# Designing a minibinder for a hemerythrin-like protein

The target is a hemerythrin-like domain-containing protein from Burkholderiales.

Target sequence: MNMTDQTSTRFPPTRDAHAPVPSGDNSFAWSDARLLGFALMDEVHKEFYAVALNLVTCTDATAATAIDRFERHAVSHFEQEDQWMRSTNFPPRDCHIDEHAAVLKSVSEVKEAVEQGRAGAEMVRDLGMHLFEWFPGHADYLDSALAAWMMKRTMGGKPVVLRRKI

Starting binder sequence: MRSSFLFEFLLSKPEVYRPIYEAFMAWVENPDDDEDGFAEFLAEQRPRLRSLQARLRAALLRR

The two are predicted to dock like this:
């Protein structure tokens, strides 16, 4: 829709989760349906699925390692995307960066609970389930917008210095 | 695993993000139009997303 001049109708009304979504986003496996077309982002998204699967499938013996690996991936993954958003002045960046921070906070709190003996593998598996339910919506809408924005600036998936400096 | 948590999660997440995507795609077609209105729309979305994430985190941590 290229409606450009009406503030009250150009942007969707703010909504809580009013419209139900059919149960179709429950896969734990990577699918090429998740490709956004920006290669650097697609690479880290494939890795996300791998490290999140380790959370979902962890045992008491593997839970601490699984959450540590996921946290390291997520810090790197989100920092890269956050830097793309800030360096290009991506307009929805604050909403998107807030999402990354919220996920990292949840991961850190579960990791701390496991380290302190307040939680075990069941909570780590539940974190993994949460992440698989969260990620497709975040990626399909927020990352998809960022990928489209970056592709216009990167000519095939890598940043190029064709824009003015800054 | 709690199926009611998972069902509530599915009902909320895509519909929260879709308005941001749609507004951005509309804005990028004519970025000189009503930049203040787009900024105001985005500012409305931030607390909604934070509140949703806080609620989901609290439900996760109660286990």
């Amino acid at each position: 829709m290229n409606m450009t001049d009406q503030t009250s109708t150009r942007f969707p009304p703010t909504r809580d989760a009013h419209a139900p979504v059919p149960s179709g986003d429950n896969s734990f496996a990577w699918s090429d349906a998740r490709l956004l077309g920006f290669a650097l982002m697609d690479e880290v998204h494939k890795e996300f699925y791998a490290v999140a699967l380790n959370l979902v499938t962890c045992t008491d013996a593997t839970a601490a390692t699984a959450i540590d690996r996921f946290e390291r991936h997520a810090v790197s993954h989100f920092e890269q995307e956050d830097q793309w958003m800030r360096s290009t002045n991506f307009p929805p960046r604050d909403c998107h960066i807030d999402e990354h921070a919220a996920v990292l906070k949840s991961v850190s709190e579960v990791k701390e609970a496991v380290e302190q003996g307040r939680a075990g593998a069941e909570m780590v598996r539940d974190l993994g389930m949460h992440l698989f339910e969260w990620f497709p919506g975040h990626a399909d809408y927020l990352d998809s917008a960022l990928a489209a924005w970056m592709m216009k600036r990167t000519m095939g998936g890598k940043p190029v210095v064709l824009r003015r400096k800054i | 695993m709690r199926s009611s948590f998972l069902f509530e999660f599915l009902l909320s997440k895509p519909e929260v993000y879709r308005p941001i995507y749609e507004a951005f795609m509309a804005w990028v077609e004519n970025p000189d139009d009503d930049e203040d209105g787009f900024a105001e729309f985005l500012a409305e979305q931030r607390p909604r997303l934070r509140s949703l994430q806080a609620r989901l985190r609290a439900a996760l941590l109660r286990r």

All structures and binding changes here are computed predictions, not observations.

## The binder's C-terminal end and helix 2

Problem: Binder R48, in helix 3, has no steady target contact, and the terminal R63 grazes target M123. Is the R48->I, R63->N variant predicted to bind less or more avidly than the starting design?

Solution: Far less avidly, with no reliable pose predicted. Both changes remove positive charge, which may matter beside acidic target residues, but the sparse contacts do not explain the loss. The starting design remains the best design so far, and each variant is built on that best.

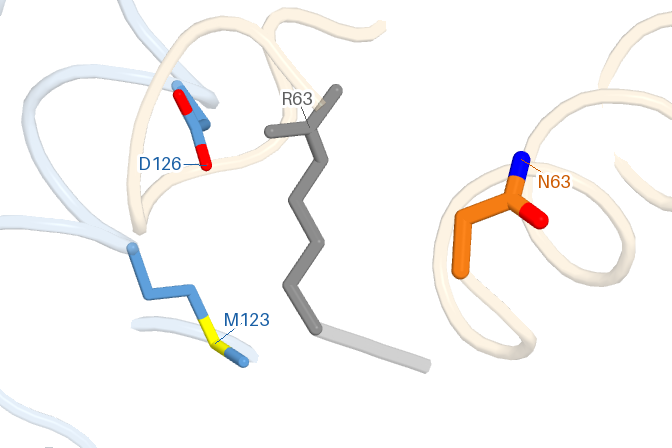
R63->N with target M123 and D126; in close-ups the old side chain is gray, the new one orange and target residues blue. These views use one predicted model apiece and draw its polar contacts as dashes; some don't hold up in repeat predictions, and the text doesn't count them.

Problem: Binder F24, in helix 2, lies against target F90, P91, P92, A145 and W149, while L60, in helix 3, meets target V110, D126 and L127. Does the F24->L, L60->A variant lose affinity?

Solution: Yes, predicted affinity falls sharply, and the pose becomes uncertain. Both side chains shrink, probably leaving largely hydrophobic patches underfilled.

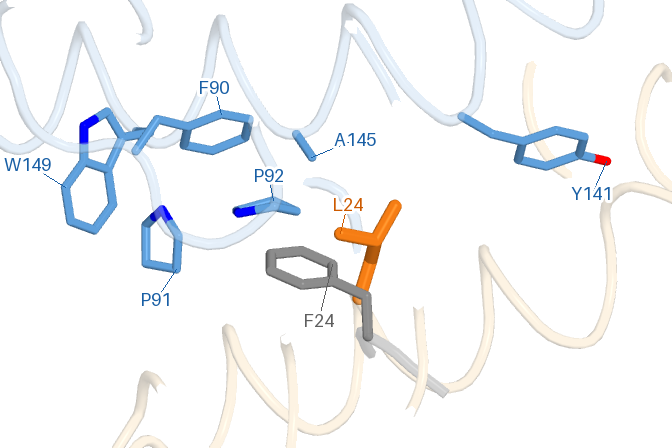
F24->L with target F90, P91, P92, A145 and W149.

Problem: In binder helix 2, P14 brushes target Y141 and E29 has no steady contact; F38, in helix 3, rests on target P91. Are P14->F, E29->G and F38->E likely to strengthen binding?

Solution: No, they probably weaken it. In a different pose, F14 packs against Y141, G29 stays clear of the target and E38 still meets P91. A carboxylate may suit proline poorly, and glycine may loosen the helix.

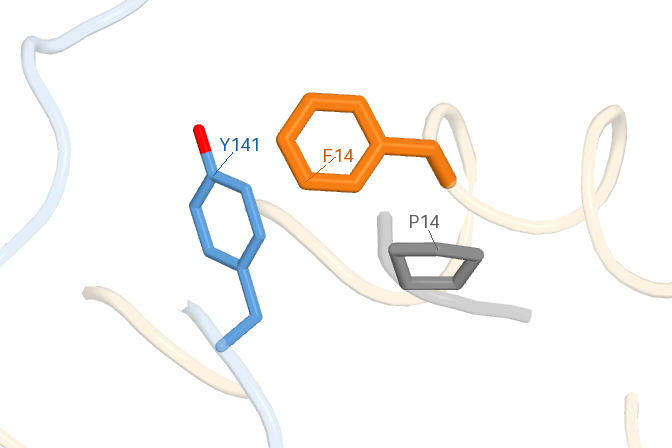
P14->F with target Y141.

## Helix 1, the loops and helix 3

Problem: Binder F9 (helix 1), D34 (a loop) and F41 (helix 3) all lack steady target contacts. Are F9->L, D34->S and F41->H expected to enhance or reduce affinity?

Solution: They are expected to reduce it greatly, and no dependable pose emerges. Contacts offer no explanation, though the phenylalanines may support the binder's own fold.

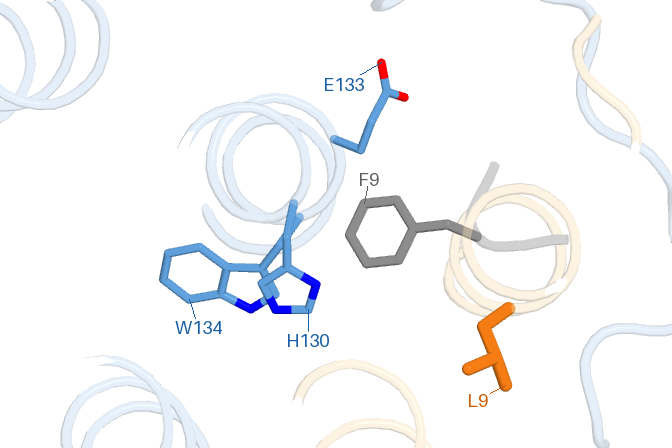
F9->L with target H130, E133 and W134.

Problem: Binder E15 and E29, in helix 2, make no lasting target contact, while L60 sits on target V110, D126 and L127. Would E15->A, E29->F and L60->F make the binder better?

Solution: Probably not; it looks much worse, with no clear placement. A rigid ring may crowd the leucine's site, although the lost glutamates could also contribute.

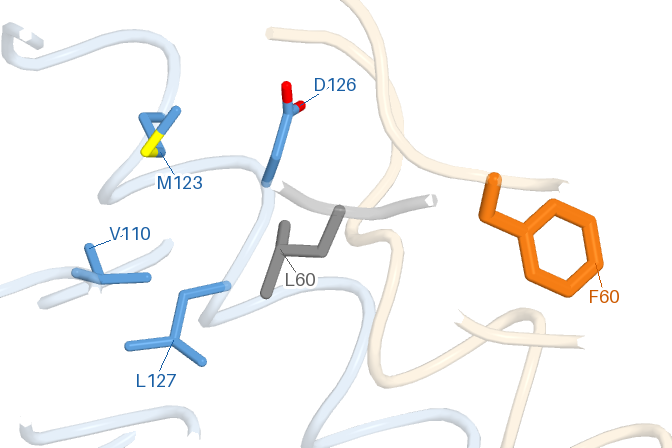
L60->F with target V110, M123, D126 and L127.

Problem: Binder F38 touches target P91. Binder R57, also in helix 3, lies along target K105 and S106, near the former's like charge, and forms a salt bridge with target E109. How should the F38->Y, R57->K variant rank against the best design so far?

Solution: Far below it in predicted binding, without a trustworthy pose. Even conservative changes alter chemistry: the added hydroxyl may fit poorly, or lysine may miss arginine's reach.

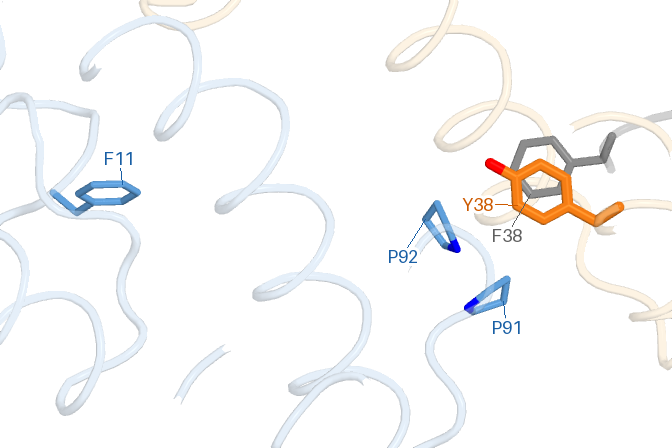
F38->Y with target F11, P91 and P92.

Problem: Binder F9 has no steady target partner, whereas L60 contacts target V110, D126 and L127. Is the F9->L, L60->F variant predicted to bind less or more avidly?

Solution: Much less avidly, and its position is unresolved. Each change has already appeared in a poor variant, so either could be responsible.

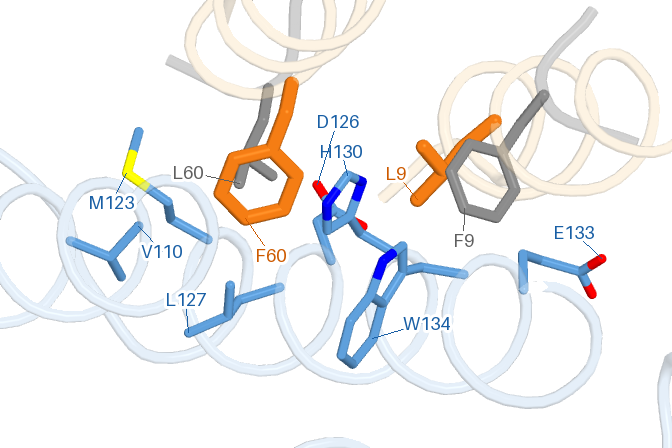
L60->F and F9->L with target V110, D126, L127, H130 and W134.

Problem: Neither binder P19, in helix 2, nor D33, in a loop, holds a target contact. Does the P19->K, D33->T variant lose affinity?

Solution: Yes, a large loss is predicted, with no convincing pose. The contacts do not say why; proline and aspartate may help shape the binder's backbone.

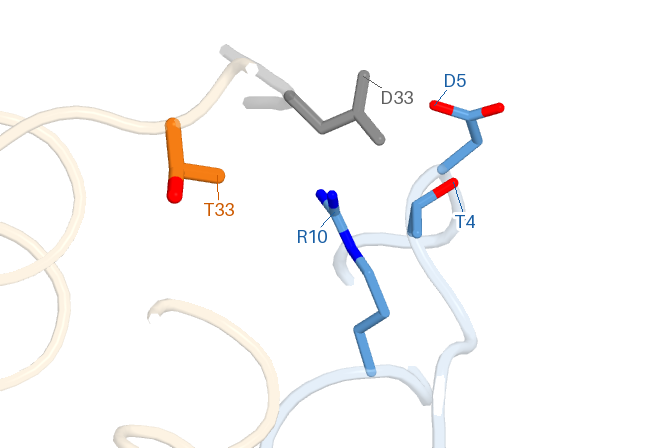
D33->T with target T4, D5 and R10.

## Helix 2 and the surface around target Y141

Problem: Binder Y17, in helix 2, hydrogen-bonds to target E99 and W134 and packs against target E99, G137, H138, Y141 and L142; binder F9 has no steady contact. Are F9->L and Y17->R likely to strengthen binding?

Solution: No, they probably weaken it greatly, leaving the pose undefined. Arginine could pair with E99 but may pack less well than an aromatic ring. F9->L clouds that inference, since every variant containing it fares badly.

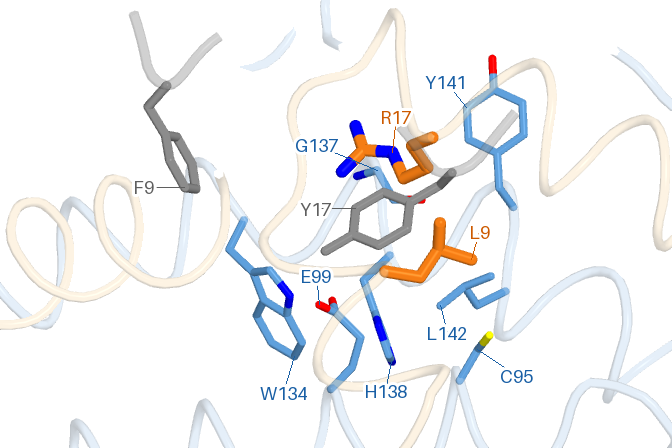
Y17->R and F9->L with target E99, W134, H138, Y141 and L142.

Problem: Binder loop residues S12 and D34, like E29 in helix 2, have no stable target contact. Are S12->N, E29->P and D34->M expected to enhance or reduce affinity?

Solution: A steep reduction is expected, and the binder finds no settled pose. No lost contact accounts for it, but proline may disrupt helix 2.

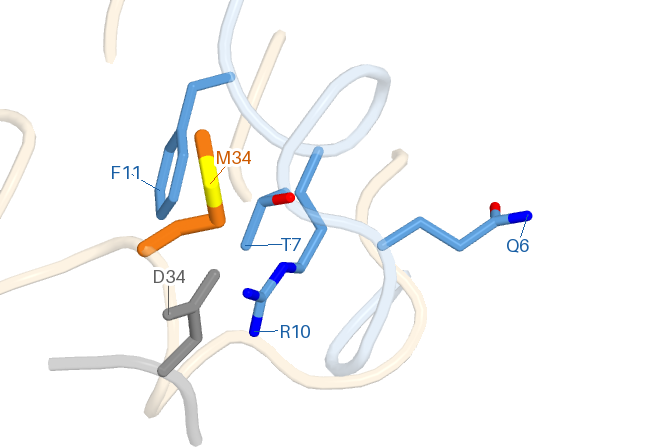
D34->M with target Q6, T7, R10 and F11.

Problem: Binder F7 (helix 1) and E22 (helix 2) lack steady target contacts, while Y17 bonds to target E99 and W134 and lies against the stretch around Y141. Would F7->R, Y17->H and E22->D make the binder better?

Solution: Probably, yes; this becomes the best design so far, and all three changes carry forward. The pose shifts, and H17 keeps the packing and the E99 hydrogen bond but loses the bond to W134. R7 and D22 make no steady contact. A compact polar ring may suit this site, though no change is isolated.

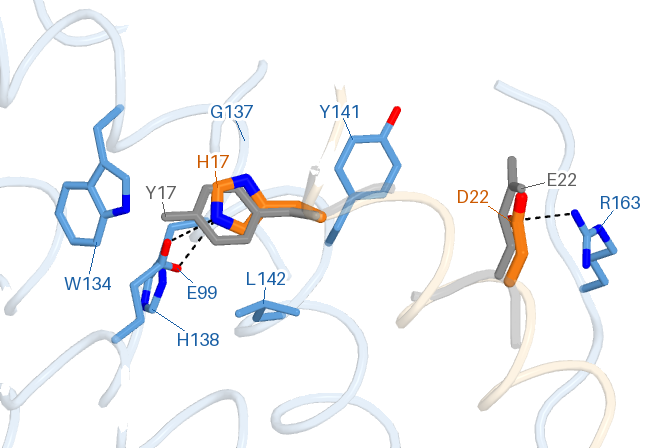
Y17->H and E22->D with target E99, W134, H138, Y141 and R163.

Problem: In binder helix 2, E15 has no steady contact and Y21 rests on target Y141 and A145. How should the E15->L, Y21->S variant rank against the best design so far?

Solution: Far below it in predicted binding, with the pose in doubt. Serine is probably too small to cover the surface that tyrosine does.

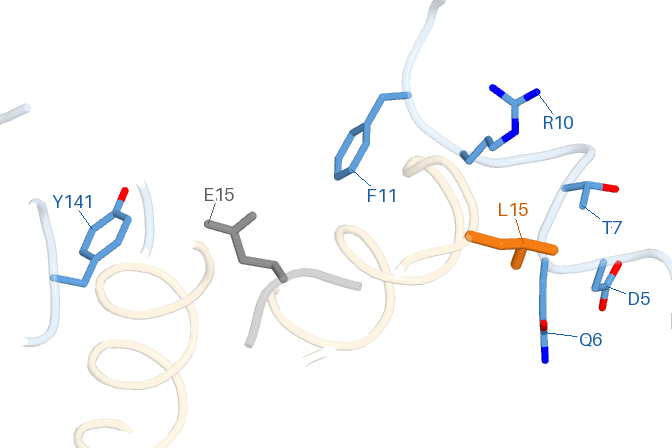
E15->L with target R10, F11 and Y141.

Problem: Binder E8, in helix 1, has no steady contact; R18, in helix 2, leans on target Y141; and F24 fills the patch around target P91 and W149. Is the E8->D, R18->K, F24->Y variant predicted to bind less or more avidly?

Solution: Far less avidly, and it cannot be placed reliably. The hydroxyl may be unwelcome in a hydrophobic patch, and lysine lacks arginine's flat group for lying against Y141.

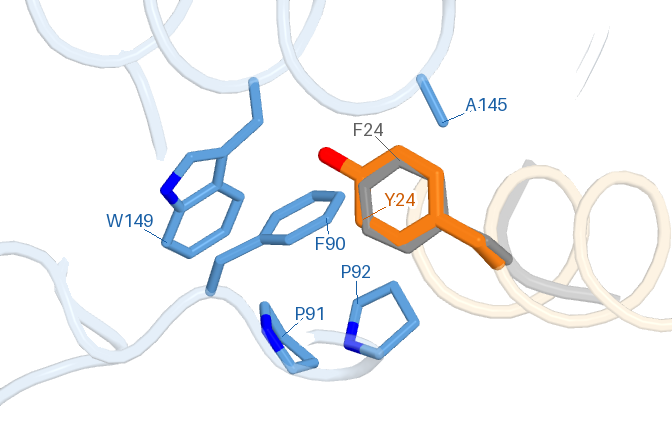
F24->Y with target F90, P91, P92, A145 and W149.

## Helix 3 and the surface from target F90 to A102

Problem: Binder loop residue L11 grazes target R15 and E133. In binder helix 3, Q45 brushes target C95, and Q53 hydrogen-bonds to target E99 and packs against it and A102. Does the L11->F, Q45->I, Q53->D variant lose affinity?

Solution: Yes, heavily, by prediction, and no firm pose remains. Aspartate would put a negative charge beside E99 in place of a hydrogen-bond donor, a plausible cause.

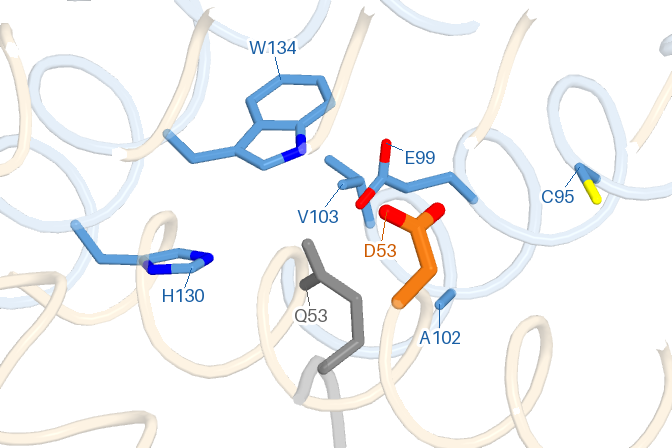
Q53->D with target E99, A102 and W134.

Problem: Binder L11 only skims target R15 and E133, and L42, in helix 3, sits on target P91 and P92. Are L11->I and L42->M likely to strengthen binding?

Solution: No, they probably weaken it. The pose shifts, I11 holds no contact, and M42 keeps P92 but trades P91 for target C95. Branched leucine may fit the prolines better than flexible methionine.

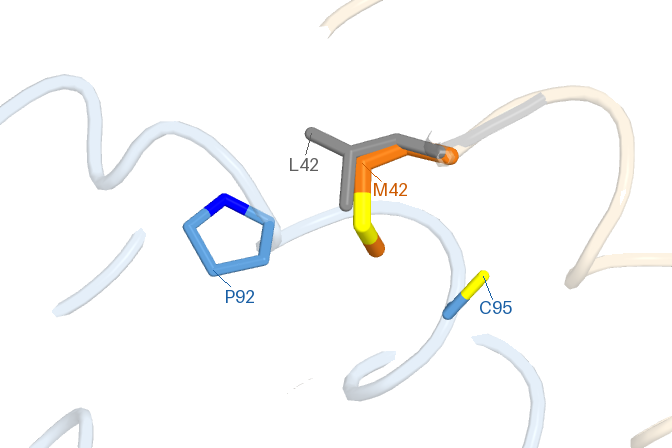
L42->M with target P92 and C95.

Problem: Binder R2, near the N-terminus, just reaches target E122, and F24 nestles among target F90, P91, P92, A145 and W149. Are R2->N and F24->V expected to enhance or reduce affinity?

Solution: They are expected to reduce it drastically, with no credible pose. Valine probably cannot fill the patch. Leucine and tyrosine also fare badly here, suggesting a need for phenylalanine's shape, though each comes with other changes.

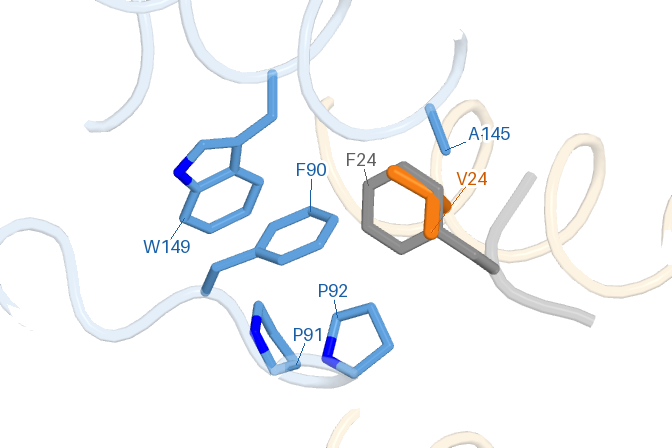
F24->V with target F90, P91, P92, A145 and W149.

Problem: In binder helix 3, Q53 bonds to target E99 and touches A102, while L56 lies against target H130. Would Q53->H and L56->Y make the binder better?

Solution: Probably, yes, and both changes are kept. H53 retains the E99 bond and A102 contact and also reaches target W134; Y56 stays on H130. As the pose shifts, binder W27 gains target W149, and binder R57 exchanges its E109 salt bridge for a hydrogen bond to the backbone of target A102. The new rings may pack better against the target's own, but their contributions cannot be separated.

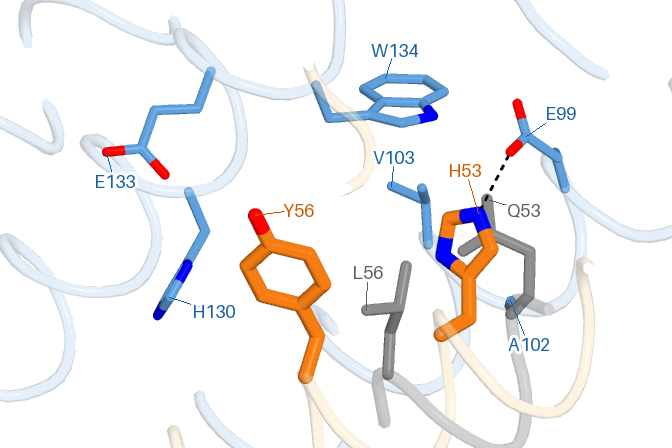
Q53->H and L56->Y with target E99, A102, H130 and W134.

## The whole interface

The best design overall carries F7->R, Y17->H, E22->D, Q53->H and L56->Y. It has a confidently modelled interface and is predicted to bind far better than the start.

Final binder sequence: MRSSFLREFLLSKPEVHRPIYDAFMAWVENPDDDEDGFAEFLAEQRPRLRSLHARYRAALLRR

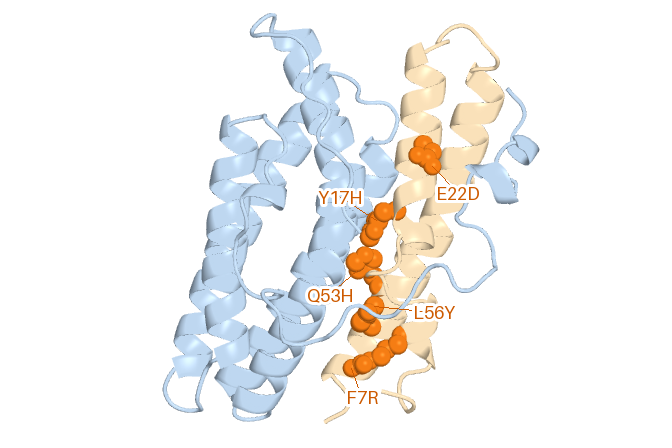
The final complex, with the target pale blue, the binder pale orange and side chains that differ from the start as orange spheres.

The predictions favor well-fitted hydrophobic side chains: binder F24, W27, F38 and L42 on the patch around target P91, P92 and W149, and L60 against target V110 and L127. They favor rings at binder 21 and 56, facing target Y141 and H130, and hydrogen-bonding rings at 17 and 53, where histidines engage target E99. Binder R46 and R50 supply positive charge to the acidic pair D94 and D98 on the target, as R63 does to target E122 and D126.

Since changes always come in groups, the cautions are inferences. The predictions disfavor replacing binder F24, resizing L60, shrinking Y21, placing an acid beside target E99 or P91, and assuming that residues without target contacts, such as binder F9, are free to change.